Engineer: The target is a HicA family toxin from a type II toxin-antitoxin system. Its site combines strands, loops and part of a helix, and the binder is a nanobody, numbered sequentially rather than by an antibody scheme.

Target: MSTLTIDAGELTAAEIIDALEDGQRVVVRLEMLGGVHEVTLRHDGTTYYCDTPTTLHKHDSADEMRTCIERMGYGRD

Starting nanobody: QVQLVESGGGVVQPGRSLRLSCAASGFTLSEHPMGWYRQAPGKQRELVASIMGEFAERLYADSVKGRFTISRDNSKNTMYLQMNSLKPEDTAVYYCAKLDFRLRGPEGSVWGQGTQVTVSS

Co-folded model of the target and the binder:
Amino acid sequence: MSTLTIDAGELTAAEIIDALEDGQRVVVRLEMLGGVHEVTLRHDGTTYYCDTPTTLHKHDSADEMRTCIERMGYGRD
Amino acid sequence: QVQLVESGGGVVQPGRSLRLSCAASGFTLSEHPMGWYRQAPGKQRELVASIMGEFAERLYADSVKGRFTISRDNSKNTMYLQMNSLKPEDTAVYYCAKLDFRLRGPEGSVWGQGTQVTVSS
Repeated sequence: MSTLTIDAGELTAAEIIDALEDGQRVVVRLEMLGGVHEVTLRHDGTTYYCDTPTTLHKHDSADEMRTCIERMGYGRD
Repeated sequence: QVQLVESGGGVVQPGRSLRLSCAASGFTLSEHPMGWYRQAPGKQRELVASIMGEFAERLYADSVKGRFTISRDNSKNTMYLQMNSLKPEDTAVYYCAKLDFRLRGPEGSVWGQGTQVTVSS
């Protein structure tokens, strides 16, 4: 399994979904409040996940995951 | 129409508390990263607290950590900033904002009009 690390907005939401469906983990870097915060996006073949060190959120479909990626600003529209 | 409206500012003595509110309309506040900014006279606007959309993760600037608490009430589409142990250096206009993390870190894409907080003896 390979890991792709990006800055928020570096890829489109569609490109992120394609990477997840190809079996990559995507780590999104968010610069804020004097630090860098990372969100890990992944897909296990069935479920999409968004992880921080303290939280886990699941999405059941690519459409739900894409909507989340867009609303949170992880990917470009 | 997308709108944010702040309230709850005022003049208080050092050591006291205030609670700011930010009512959102035209979008669901809990689906987007949101933040509180402040701007003191002659200074650049600075992010002091954020709440991270569906994760509800709360992040704070070092200058306010332990004293300020960001929260929200999704049934009222409203975000709050509880400000305890206020200091004169907290004097500023406080703004709520919908955040955008595009290429350069957080930027406000929708802003309220601001509410004045003055901490003086």

Where do they meet?

Analyst: All structures and binding changes here come from computation, not measurement. The binder's CDR1 meets target Arg71 and Met72 on the helix, CDR2 lies against strand residues including target Met32 and His57, and CDR3 reaches target Leu30, Met32 and Asp77. The starting nanobody is our first working design.

Engineer: Evaluate binder mutations Met52→Ile + Phe101→Met: better, worse or equivalent?

Analyst: A worse binder, by prediction. Met52 in CDR2 rests against target Met32 and Met72, and Phe101 in CDR3 against target Leu30 and Met32. Reshaping both may spoil this hydrophobic fit, but the mutant has no reliable pose.

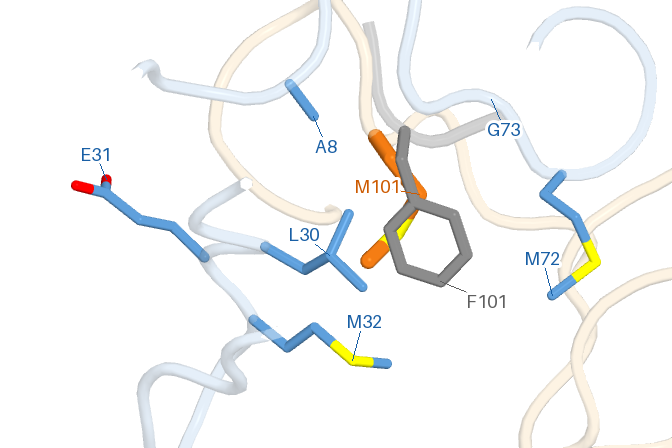
Binder Phe101→Met, with the old side chain gray, the new one orange, and target residues including Leu30 and Met32 blue. Throughout, dashed lines are the polar contacts of just the one model drawn; the discussion ignores those that don't recur across predictions.

Engineer: What is the net effect of Phe55→Asn + Arg102→Trp?

Analyst: A large predicted loss in binding. Phe55 in CDR2 covers target Cys50, Thr52, His57 and Met72, while Arg102 in CDR3 forms a salt bridge with target Asp77. Tryptophan cannot supply that charge, though the new contacts are uncertain and either mutation could be responsible.

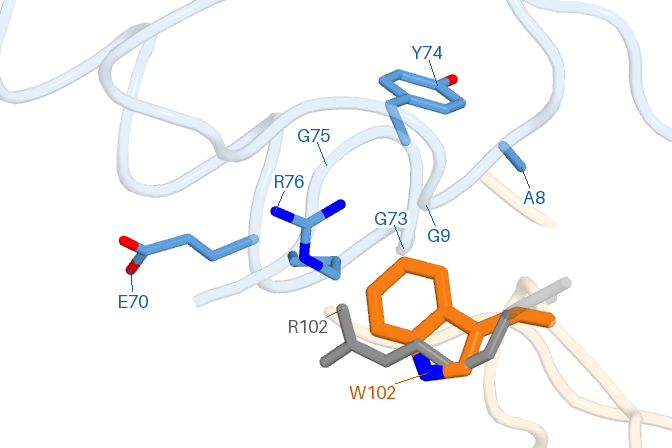
Binder Arg102→Trp, overlaid on the earlier pose, near target Gly9, Gly73 and Arg76.

Engineer: Would Glu31→Ile + Met52→Phe bind better or worse?

Analyst: Worse, as modelled. Isoleucine gives up the salt bridge from binder Glu31 in CDR1 to target Arg71, and a rigid ring may fit target Met32 and Met72 less well than flexible methionine. How this mutant sits is unclear.

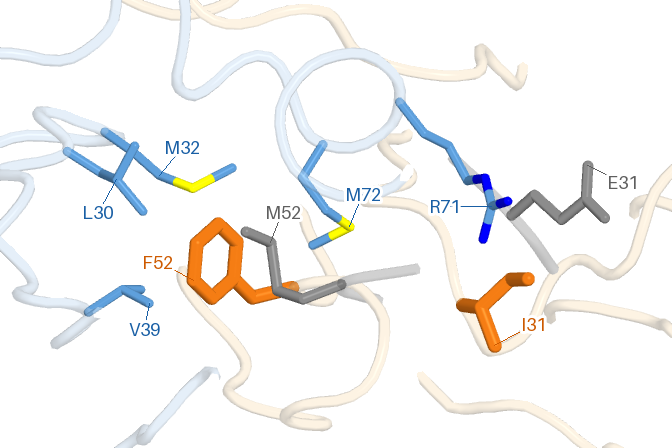
Binder Glu31→Ile + Met52→Phe beside target Met32, Arg71 and Met72.

Engineer: Any binding penalty from Phe55→Thr + Pro106→Gly?

Analyst: None; it's a large predicted bonus, and this becomes the working design. Binder Thr55 touches target Thr55 and His57, while Gly106 in CDR3 drops proline's contact with target Met32 and only grazes target Glu31. Binder Glu54 now meets target His57, binder Glu57 hydrogen-bonds to target His37, and binder Arg102 reaches target Gly9. Smaller residues may let their neighbours settle closer.

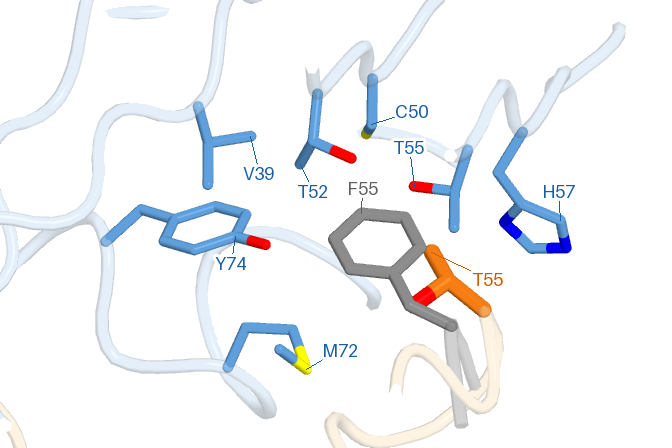
Binder Phe55→Thr beside target Thr52, Thr55 and His57.

Engineer: Does Glu31→His + Leu59→Tyr give better affinity?

Analyst: Yes, better computed affinity, so both carry forward. Binder His31 stays against target Arg71, with a hydrogen bond replacing the salt bridge. Tyr59 in CDR2 keeps leucine's partners, target Met32 and His37, perhaps covering them more fully. Binder Glu57 also trades its hydrogen bond to target His37 for one to target Thr55. Neither mutation can be credited alone.

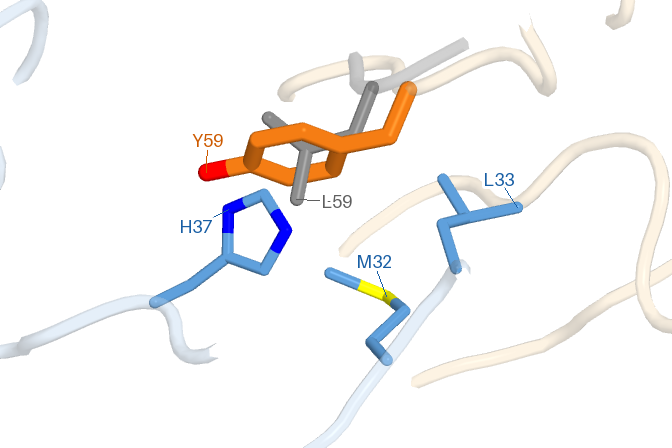
Binder Leu59→Tyr beside target Met32, Leu33 and His37.

Engineer: True or false: Pro33→Leu + Gly105→Tyr changes binding very little.

Analyst: False; predicted binding deteriorates sharply. Pro33 in CDR1 sits against target Met72, and Gly105 in CDR3 brushes target Glu31. Larger side chains may crowd these spots, but there is no dependable pose to confirm it.

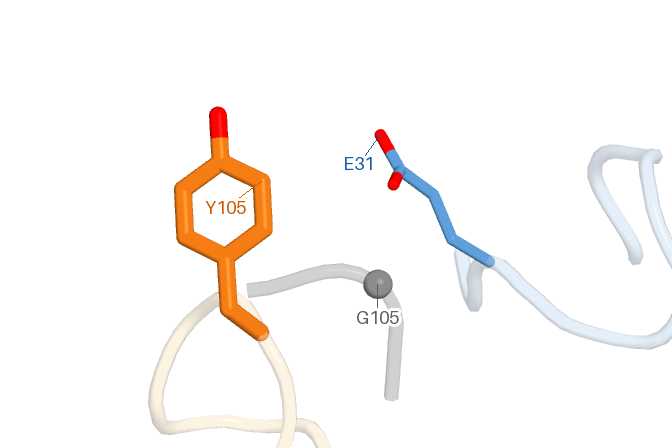
Binder Gly105→Tyr, overlaid on the earlier pose, near target Glu31.

Engineer: How does His31→Trp + Glu57→Leu rate: better, worse or equivalent?

Analyst: A far worse binder in the prediction, with its placement unresolved. Binder His31 hydrogen-bonds to target Arg71, and Glu57 in CDR2 to target Thr52, Thr54 and Thr55. Leucine's side chain cannot accept hydrogen bonds from that threonine cluster, which plausibly contributes.

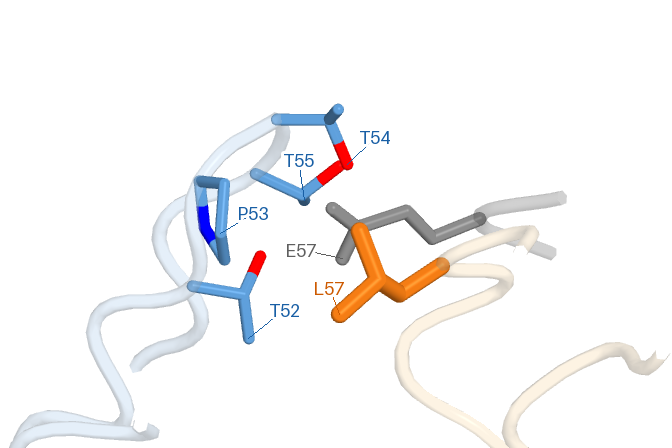
Binder Glu57→Leu beside target Thr52, Thr54 and Thr55.

Engineer: What does His31→Ile + Thr55→Phe do to binding overall?

Analyst: It brings a large computed loss. Binder Ile31 touches target Arg71 without the hydrogen bond. The restored phenylalanine regains target Cys50, Thr52 and Met72, yet binder Met52 leaves target Met72, and binder Glu54 and Glu57 lose hydrogen bonds to target His57 and Thr55, respectively. The ring may gain its contacts at its neighbours' expense.

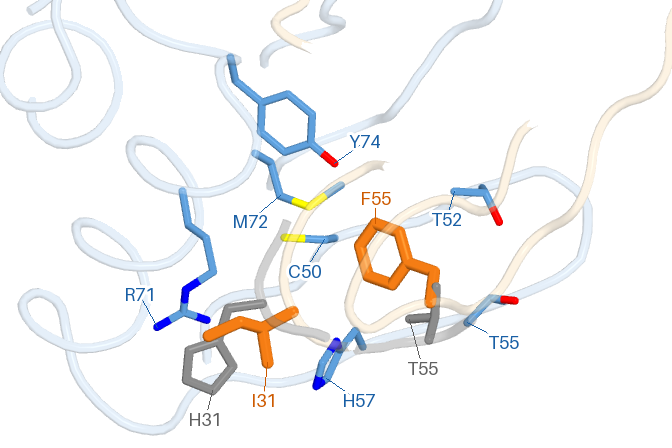
Binder His31→Ile + Thr55→Phe beside target His57, Arg71 and Met72.

Engineer: Would His32→Tyr bind better or worse than the working design?

Analyst: Better, as predicted, and it is kept. This CDR1 residue loses its hydrogen bond to the backbone of target Arg71 but still lies against that residue, while the backbone of binder Gly105 gains a hydrogen bond to target Glu31. That bond, or a broader ring against arginine, may explain the gain.

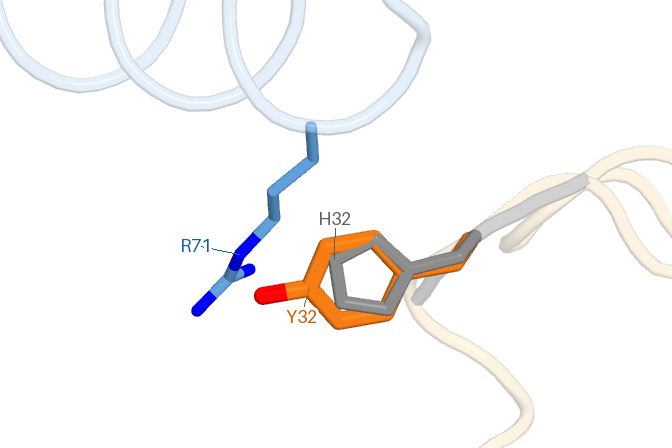
Binder His32→Tyr beside target Arg71.

Engineer: Is there a binding penalty from Glu57→Asn + Phe101→Trp?

Analyst: Yes, a heavy predicted penalty. Asparagine may be too short for the target threonines that binder Glu57 reaches, and tryptophan too bulky where binder Phe101 meets target Leu30 and Met32. Without a trustworthy pose, both remain inferences.

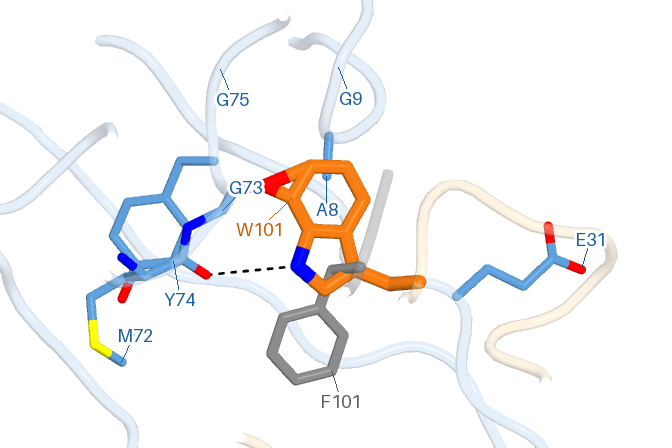
Binder Phe101→Trp near target Ala8, Glu31 and Met72.

Engineer: Does Gly106→Val improve affinity?

Analyst: No, expected affinity is much poorer. Where glycine skims target Glu31, valine presses on target Met32. Binder Met52 gains contact with that methionine, but framework Leu47 loses it, and the hydrogen bonds from binder Glu54 to target His57 and binder Glu57 to target Thr55 disappear. A side chain here seems to shift the wider interface.

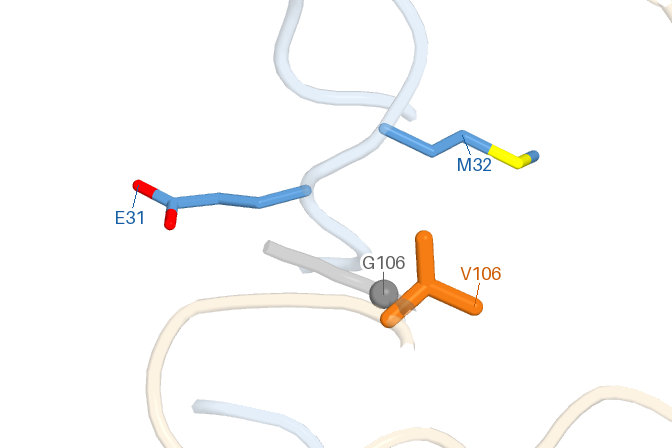
Binder Gly106→Val beside target Glu31 and Met32.

Engineer: True or false: Pro33→Gln makes little difference.

Analyst: False; modelled binding falls steeply. Compact, nonpolar proline rests on target Met72, and a longer, polar side chain probably suits that spot poorly. The mutant's own contacts cannot be assigned reliably.

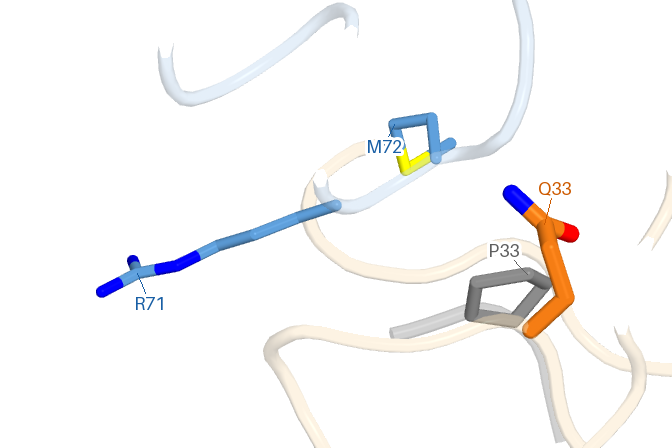
Binder Pro33→Gln beside target Arg71 and Met72.

Engineer: Evaluate Phe101→Trp + Arg102→Gly: better, worse or equivalent?

Analyst: Far worse predicted binding, with no settled pose. Glycine cannot reproduce arginine's salt bridge to target Asp77 or its reach to target Gly9 and Gly73. Tryptophan may also disturb the fit at target Leu30 and Met32, but its effect is not isolated.

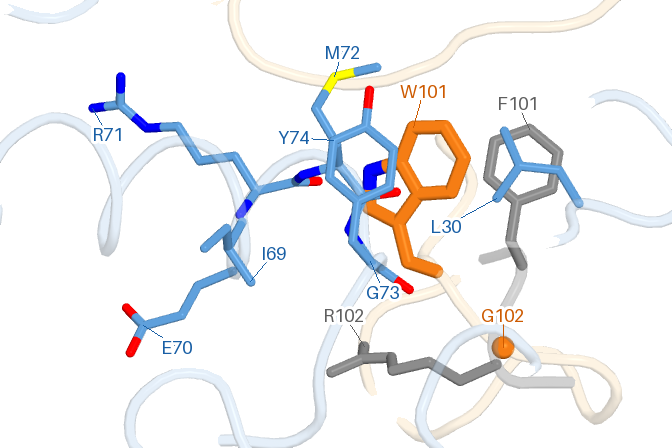
Binder Phe101→Trp + Arg102→Gly, overlaid on the earlier pose, near target Leu30, Met72 and Gly73.

Engineer: What is the net effect of Thr55→Ser?

Analyst: A net loss in computed binding. The binder's threonine nestles against target Thr55 and His57, whereas serine hardly reaches that histidine. Both carry a hydroxyl, so threonine's methyl group probably supplies useful packing.

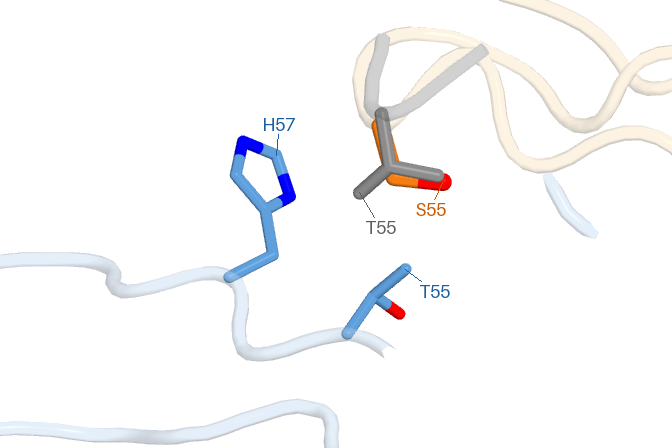
Binder Thr55→Ser beside target Thr55 and His57.

Engineer: Would the Pro33→Ala mutant bind better or worse?

Analyst: Much worse, by prediction. Alanine keeps only a trace of proline's contact with target Met72, and the backbone hydrogen bond to target Glu31 moves from binder Gly105 to Gly106. Proline's ring may both fill the space and hold CDR1 in shape.

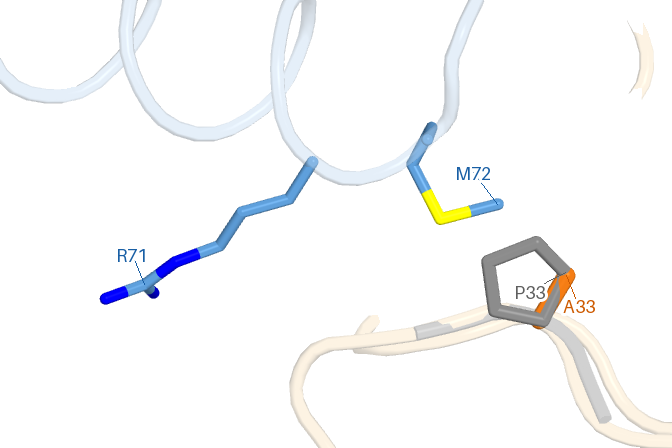
Binder Pro33→Ala beside target Arg71 and Met72.

Engineer: Any binding penalty from His31→Asp + Arg58→Thr?

Analyst: Yes, a large one is predicted. Binder Asp31 replaces histidine's hydrogen bond to target Arg71 with a salt bridge, and position 58 in CDR2 has no lasting target contact before or after. Binder Met52 gains contact with target Met32, and binder Glu54 a hydrogen bond to target His59. These contacts don't explain the loss.

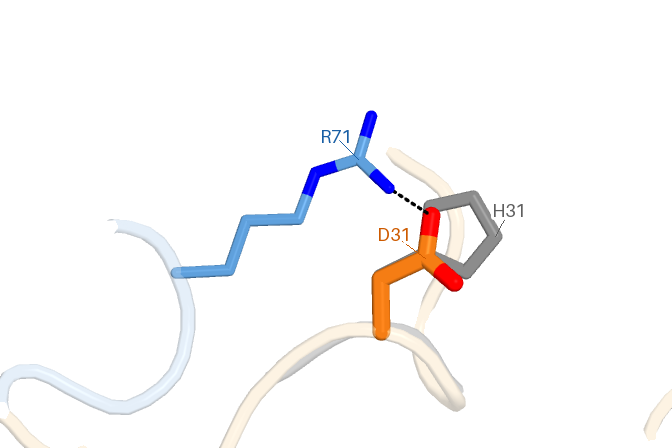
Binder His31→Asp beside target Arg71.

Engineer: Which design is best overall?

Analyst: The one carrying Glu31→His + His32→Tyr + Phe55→Thr + Leu59→Tyr + Pro106→Gly. It is predicted to bind far better than the start, with a confidently modelled interface.

Final nanobody: QVQLVESGGGVVQPGRSLRLSCAASGFTLSHYPMGWYRQAPGKQRELVASIMGETAERYYADSVKGRFTISRDNSKNTMYLQMNSLKPEDTAVYYCAKLDFRLRGGEGSVWGQGTQVTVSS

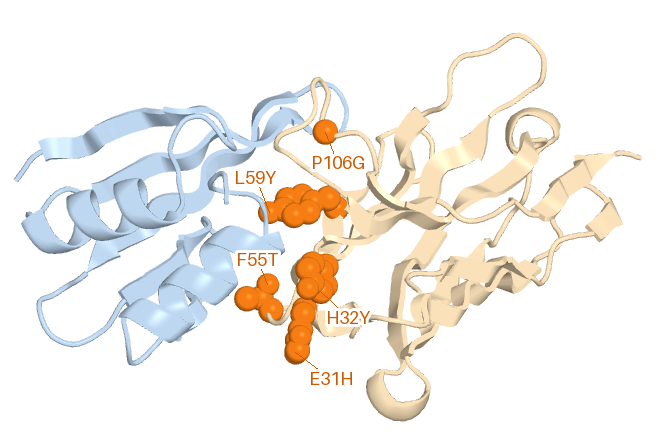
The final complex, with the target pale blue, the binder pale orange, and side chains that differ from the start as orange spheres.

Engineer: What does this target want from a binder?

Analyst: At the helix, the predictions favor binder His31 and Tyr32 against target Arg71, and binder Pro33 and Met52 against target Met72. They favor hydrophobic or aromatic cover around target Met32 from binder Leu47, Tyr59 and Phe101. The polar contacts come from binder Glu54 at target His57, binder Glu57 at the threonine cluster, and binder Arg102 at target Asp77.

Single mutations give the clearest support to binder Tyr32, Pro33, Thr55 and Gly106; the other preferences rest on paired mutations or contacts alone. The predictions disfavor replacing that proline, trimming binder Thr55 to serine, or putting valine at binder position 106, and less directly a bulky ring at position 55. They favor a fit that preserves the CDR2 hydrogen bonds over extra contact at any one residue.